Design review of a minibinder against a DUF7344 domain-containing protein

The target, a DUF7344 domain-containing protein from Halobacteria, or possibly one domain of it: MTGRLDTGDVNQLFDLLRNPRRRYVLYYLTNHADPVEFDTLASELAAWEANDTGMTATDETVESIRTTLHHIHLPKLADTGVVTVDSESETVELCEIDGLDTFLTDTAEIEWNNQIAADD

The starting design, a 64-residue minibinder: SEEEEILAEQRAAQRAAREAFERSVAETRATRDEEEAEAEIRFLRRLLRAMLRFLRRYFRRRLQ

Predicted structure:
């Protein structure tokens, strides 16, 4: 799906990228061309958070993350026009906005470098 | 002209990104301790730079 950003979308996108779960969702979608199921995103996000904290993801944690993705994060991302959510198939994919994938790759690299440097 | 409209859109989008950054910095300083705030602000500044680059490329393509 081809999208177009307006000024309100830019403002909202910047604010949304302050949340690490929303950042992870966008990074994951950047690496996957096909629509991704909500269940897959929830499992991947739970695994990512568990690995980051040295904990083990539980089924209850995955379900909690799925609910938050469905009702909070994915609607907010869709409002900016950067993703398309299909409620019937329960899938999400990145919109085709010129340069968006490069921007998200750059952002992921910034975040990786920050994590390495922050332990000093 | 169409070119003038696209350039005006670019300036507005870049201004919006800078304003969102400034609000985020102010909120971060108000809600986090000094060390956490400084780390978050470093990330936010790099995010702003990446977004401004993205917007330049995005609007440059529309001018062509």

The site is a mostly helical surface where the target's Leu13, Phe14, Leu17 and Phe103 form a hydrophobic patch, bordered by polar residues including Asn11, Asp15, Arg18 and Asp98. The binder's second helix lies across the patch, while its first runs past target Asn11, Phe14 and Arg18. All structures and binding effects here are computed, not measured.

The first mutant changes binder alanine 16 to tyrosine and leucine 44 to alanine. Computed binding goes down sharply. Tyr16, in the first helix, rests against target Asn11, which alanine only grazes, but Ala44, in the second, nearly loses contact with target Phe14. Lost hydrophobic packing is a plausible cause, though neither edit is tested alone.

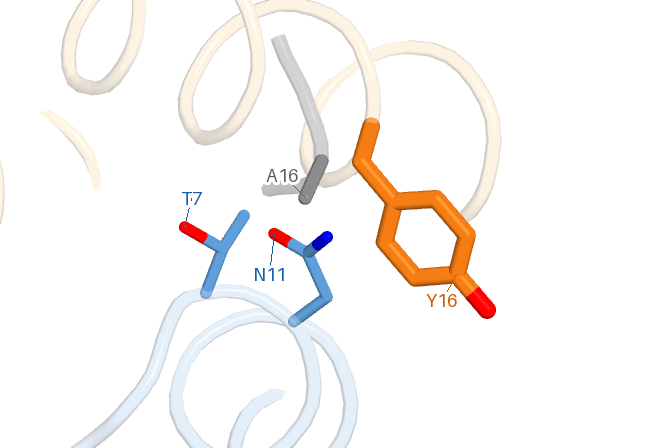
Binder alanine 16 to tyrosine, with the old side chain gray, the new one orange, and target Thr7 and Asn11 blue. The close-ups each come from a single predicted structure, whose polar contacts are dashed; the description keeps to bonds found in a majority of the models.

Changing glutamate 27 to aspartate in the binder's first helix leaves predicted binding essentially unchanged. The shorter acid still forms the salt bridge to target Arg18, so either length appears to serve. The starting design remains the running best.

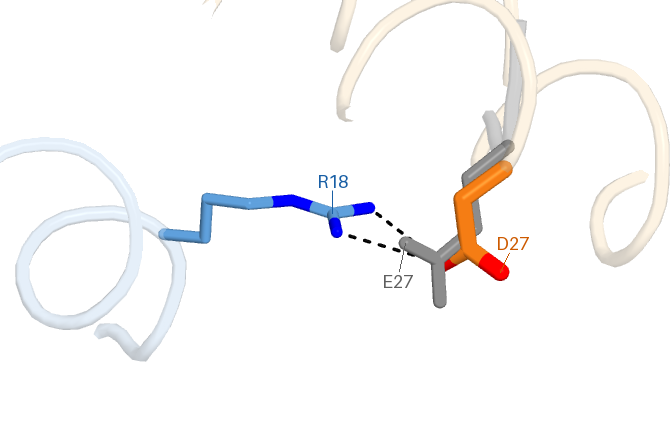
Binder glutamate 27 to aspartate, beside target Arg18.

With alanine 17 to valine and phenylalanine 54 to tyrosine, the binder is predicted to bind far worse, and it cannot be placed reliably on the target. Before the edits, Ala17 just reaches target Val10 and Phe14, while Phe54 sits among target Leu5, Ile97, Gly99, Leu100 and Phe103. A hydroxyl may be unwelcome in that nonpolar pocket, or the branched valine may disturb the first helix.

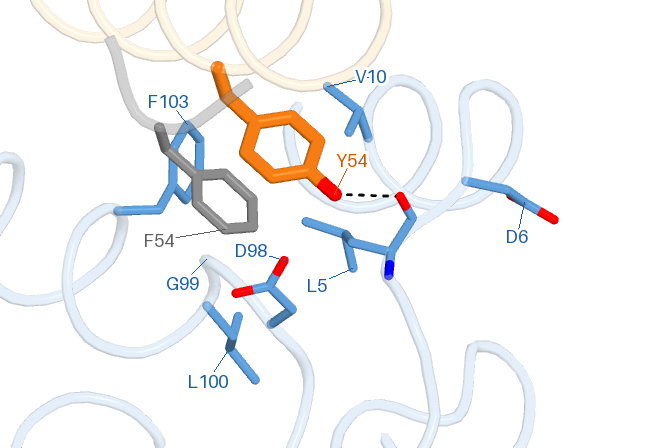
Binder phenylalanine 54 to tyrosine, with target Leu5, Gly99, Leu100 and Phe103.

Next comes arginine 57 to alanine in the binder's second helix, and predicted binding is reduced. Arg57 only brushes target Thr102, and alanine makes no lasting contact. However, binder Arg61 loses its salt bridge to target Asp98 and binder Phe54 leaves target Ile97, suggesting that the arginine supports its neighbours indirectly.

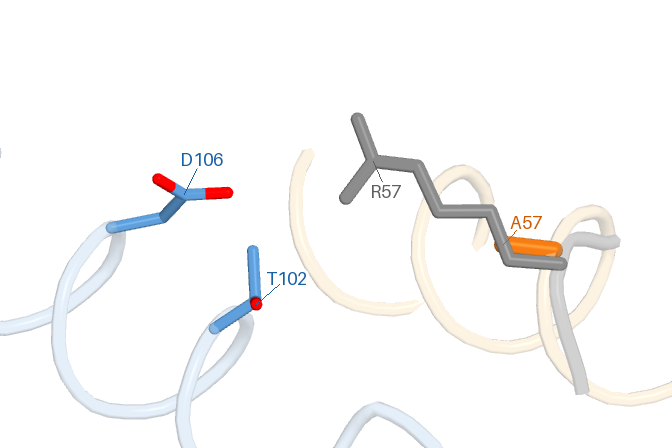
Binder arginine 57 to alanine, near target Thr102 and Asp106.

On changing binder serine 24 to glutamine, the modelled interface deteriorates greatly. Serine lies against target Arg18; glutamine keeps that contact, reaches target Phe14 and hydrogen-bonds to target Asp15. Farther away, binder Phe54 loses target Ile97 and Leu100. The longer side chain may gain its local contacts by shifting how the whole binder sits.

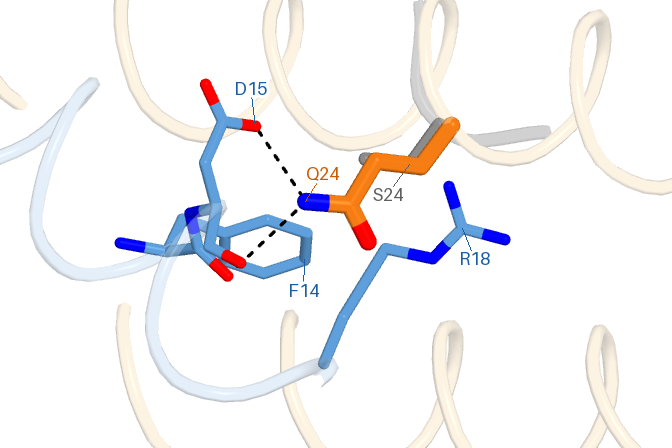
Binder serine 24 to glutamine, with target Phe14, Asp15 and Arg18.

The mutant with arginine 46 to glutamine, in the binder's second helix, is predicted to bind better. Both side chains rest on target Ile110 and hydrogen-bond to target Asn114, so the local contacts do not explain the gain, although a distant salt bridge appears between binder Glu9 and target Arg4. This becomes the running best, and Gln46 is carried forward.

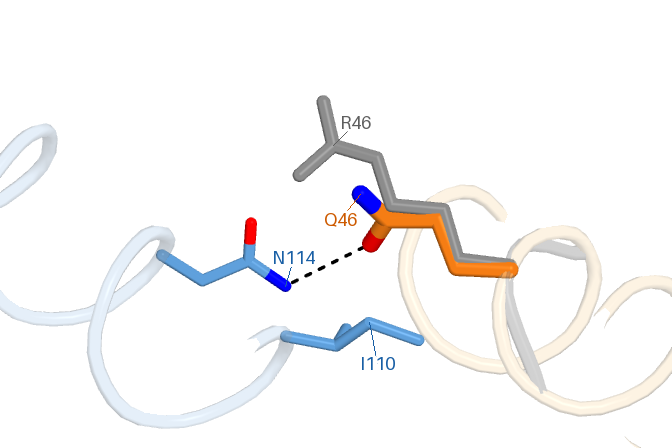
Binder arginine 46 to glutamine, beside target Ile110 and Asn114.

Pairing leucine 44 to phenylalanine with glutamine 46 to aspartate brings computed binding down. Binder Phe44 keeps target Phe14 and adds target Arg18, which loses its hydrogen bond to binder Thr28. Binder Asp46 stays on target Ile110 but no longer bonds to target Asn114. Either the bulkier ring or the shorter, charged side chain could be responsible.

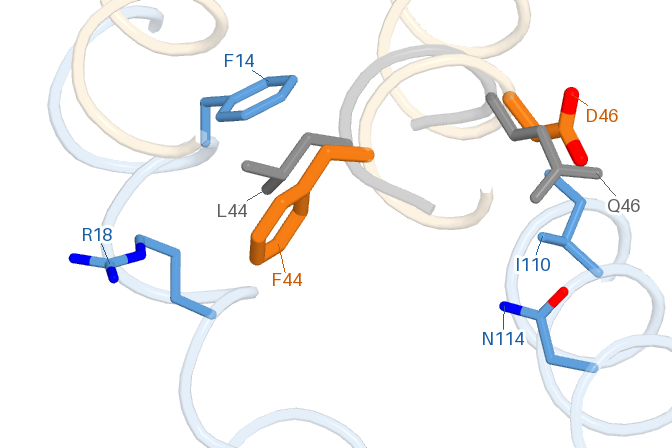
Binder leucine 44 to phenylalanine and glutamine 46 to aspartate, with target Phe14, Arg18, Ile110 and Asn114.

Binder glutamate 27 to aspartate returns, now alongside Gln46, and computed binding holds about level. The salt bridge to target Arg18 again survives, and the edit is not kept. The link from binder Glu9 to target Arg4 disappears at no evident cost, which argues against it explaining the gain from Gln46.

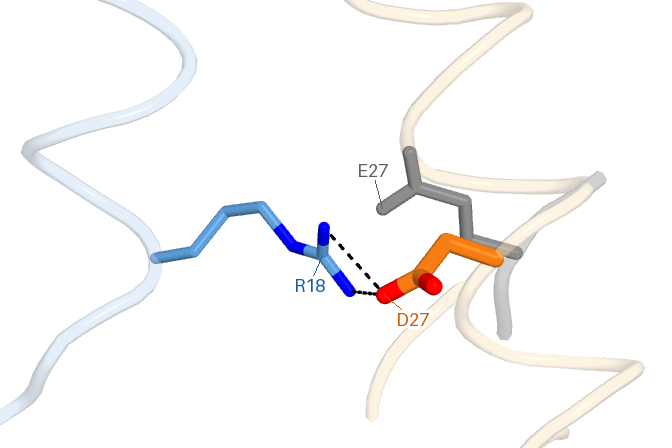
Binder glutamate 27 to aspartate, shown with target Arg18.

When the second helix takes methionine 51 to glutamine and phenylalanine 54 to leucine, predicted binding is greatly reduced, and the complex has no dependable arrangement. In the running best, Met51 covers target Leu13, Phe14 and Phe103. Glutamine would bring a polar amide onto that hydrophobic patch, and leucine may underfill the space around binder position 54. Their effects cannot be separated.

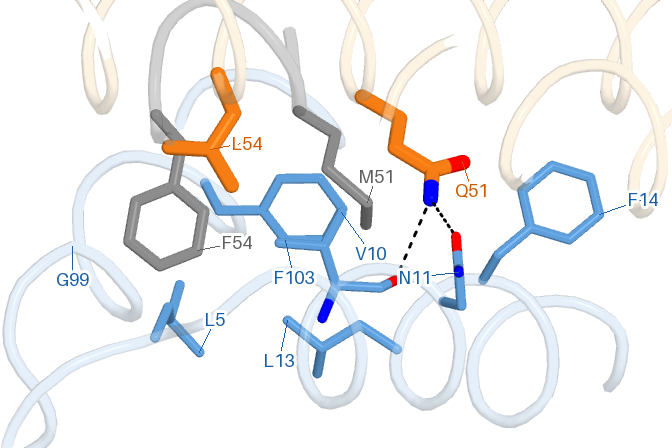
Binder methionine 51 to glutamine and phenylalanine 54 to leucine, with target Leu5, Leu13, Phe14 and Phe103.

Another mutant combines arginine 53 to glutamine with tyrosine 58 to glutamate, and is predicted to bind much worse. Binder position 53 gives up its salt bridge to target Asp106, although binder Arg57 takes over that partner. Binder Tyr58 hydrogen-bonds to the backbone of target Leu5 and lies against target Leu5, Ile97 and Asp98. Glutamate loses all this and puts a negative charge near Asp98, probably adding repulsion to the lost packing.

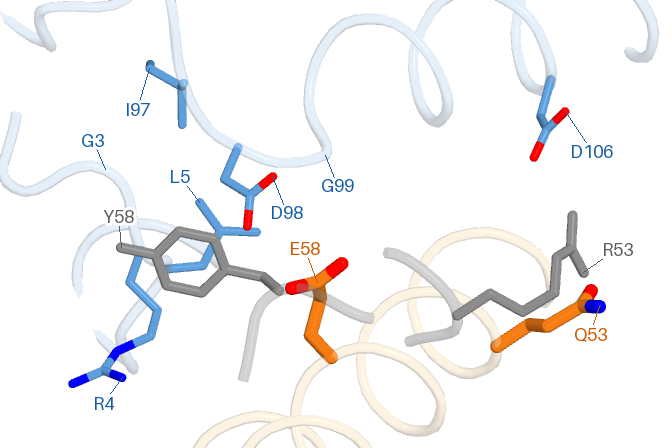
Binder arginine 53 to glutamine and tyrosine 58 to glutamate, with target Leu5, Ile97, Asp98 and Asp106.

Alanine 13 to arginine together with arginine 62 to methionine sends computed binding far down. Met62 removes a positive charge near target Arg4, but Arg13 introduces another from the binder's first helix and presses on target Thr7 and Val10, which alanine hardly reaches. Binder Leu48 also loses target Phe14, so bulk or charge may be displacing the helices.

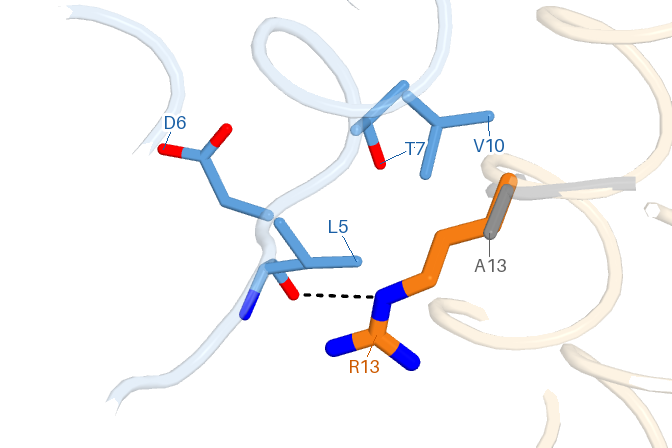
Binder alanine 13 to arginine, near target Asp6, Thr7 and Val10.

With binder methionine 51 to phenylalanine, predicted binding is about the same, and methionine stays. The ring covers the same target residues, Leu13, Phe14 and Phe103, suggesting that this patch accepts more than one shape of large hydrophobic side chain.

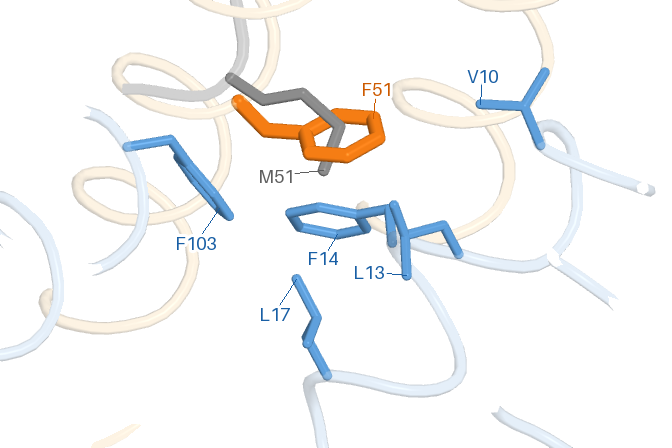
Binder methionine 51 to phenylalanine, among target Leu13, Phe14, Leu17 and Phe103.

The binder's first helix then takes alanine 20 to glutamine and serine 24 to alanine, and the modelled interface improves. Where Ala20 simply touches target Asn11 and Phe14, Gln20 hydrogen-bonds to the target backbone at Asn11, Phe14 and Asp15. Ala24 keeps serine's contact with target Arg18. The amide's new bonds plausibly outweigh those lost by binder Arg23 and Thr28, though Ala24, which favors helices, may also contribute. Both edits join Gln46 in the running best.

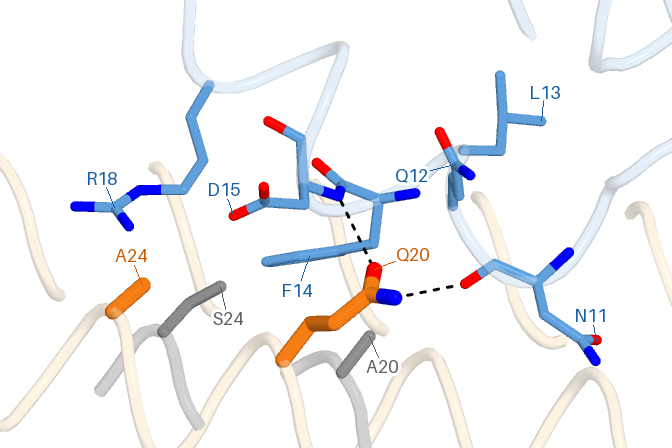
Binder alanine 20 to glutamine and serine 24 to alanine, with target Asn11, Phe14, Asp15 and Arg18.

For alanine 16 to tyrosine combined with leucine 48 to glutamine, predicted binding is sharply reduced. Binder position 16 contacts target Asn11 either way, but Gln48 largely withdraws from target Phe14, and binder Gln20 loses its bonds to the target backbone. Both mutants containing Tyr16 also remove a leucine from beside target Phe14, so the tyrosine's own effect remains unknown.

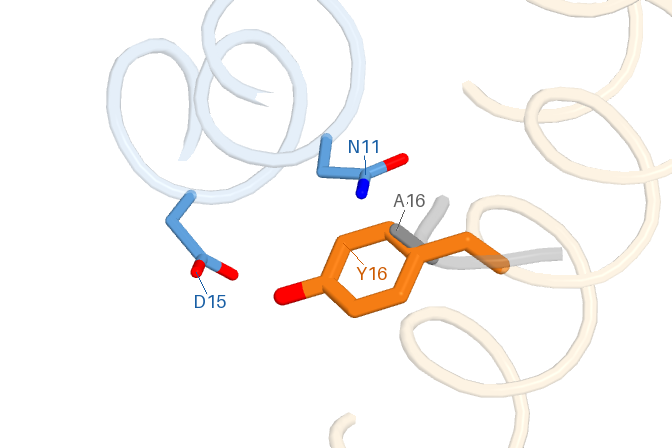
Binder alanine 16 to tyrosine, beside target Asn11 and Asp15.

The binder with alanine 13 to tyrosine and leucine 47 to aspartate is predicted to bind far worse, and its placement becomes uncertain. Leu47 nestles against target Phe14, Leu17 and Phe103, where burying a carboxylate should be costly. Ala13 only skims target Val10 and Asn11, but a tyrosine there could add crowding.

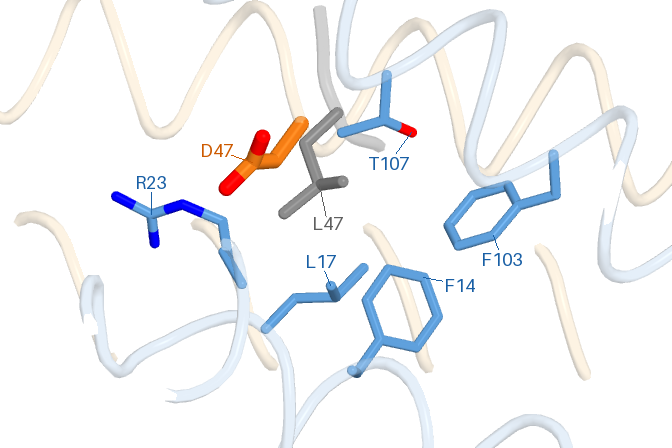
Binder leucine 47 to aspartate, with target Phe14, Leu17 and Phe103.

With phenylalanine 43 to leucine and glutamine 46 to methionine, the modelled interface deteriorates severely. Binder Phe43 lies against the target's Arg23, Ile110 and Glu111, whereas the smaller leucine makes only glancing contact. Binder Met46 keeps target Ile110 but lacks the hydrogen bond to target Asn114. Either loss may loosen this end of the helix, and binder Gln20 also sheds some of its hydrogen bonds.

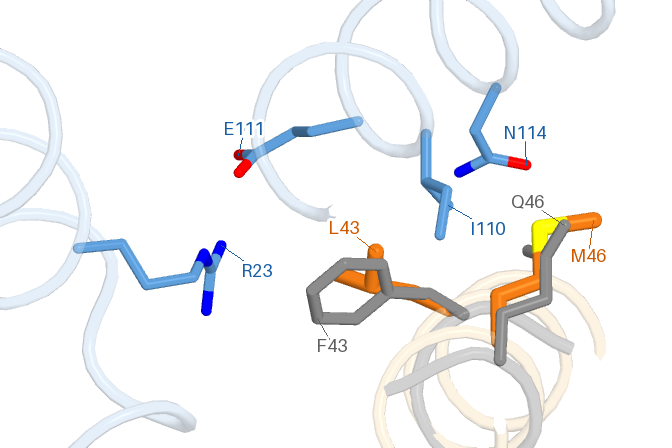
Binder phenylalanine 43 to leucine and glutamine 46 to methionine, with target Arg23, Ile110, Glu111 and Asn114.

The best design overall carries alanine 20 to glutamine, serine 24 to alanine and arginine 46 to glutamine. It is predicted to bind far better than the start, with a confidently modelled interface.

Its sequence: SEEEEILAEQRAAQRAAREQFERAVAETRATRDEEEAEAEIRFLRQLLRAMLRFLRRYFRRRLQ

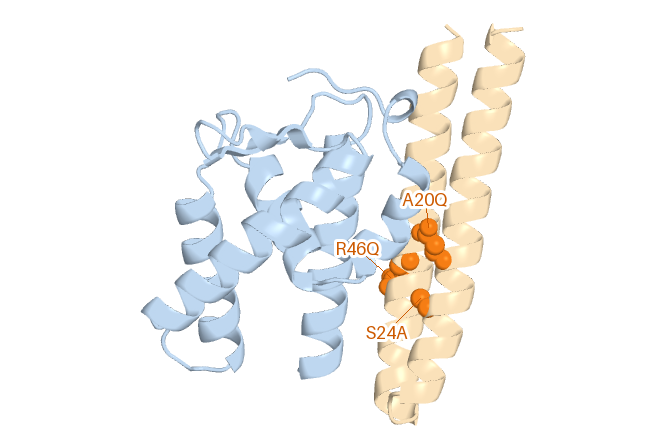
The final complex, with the target pale blue, the binder pale orange and the side chains that differ from the start as orange spheres.

The predictions favor a binder whose second helix covers target Phe14 and Phe103 with hydrophobic side chains: leucines at 44, 47 and 48, methionine or phenylalanine at 51, and phenylalanine at 54, flanked by the aromatic Phe43 and Tyr58. Most of that evidence comes from paired edits, so it supports the group more firmly than any one member. Around this core, they favor hydrogen-bonding glutamine at binder position 46, glutamine at 20 together with a small residue at 24, either acid at 27 facing target Arg18, and arginine at 57. They weigh against polar or smaller side chains in the core and glutamine at 24, and, less certainly, against bulk at 13 or an acid at 58 beside target Asp98.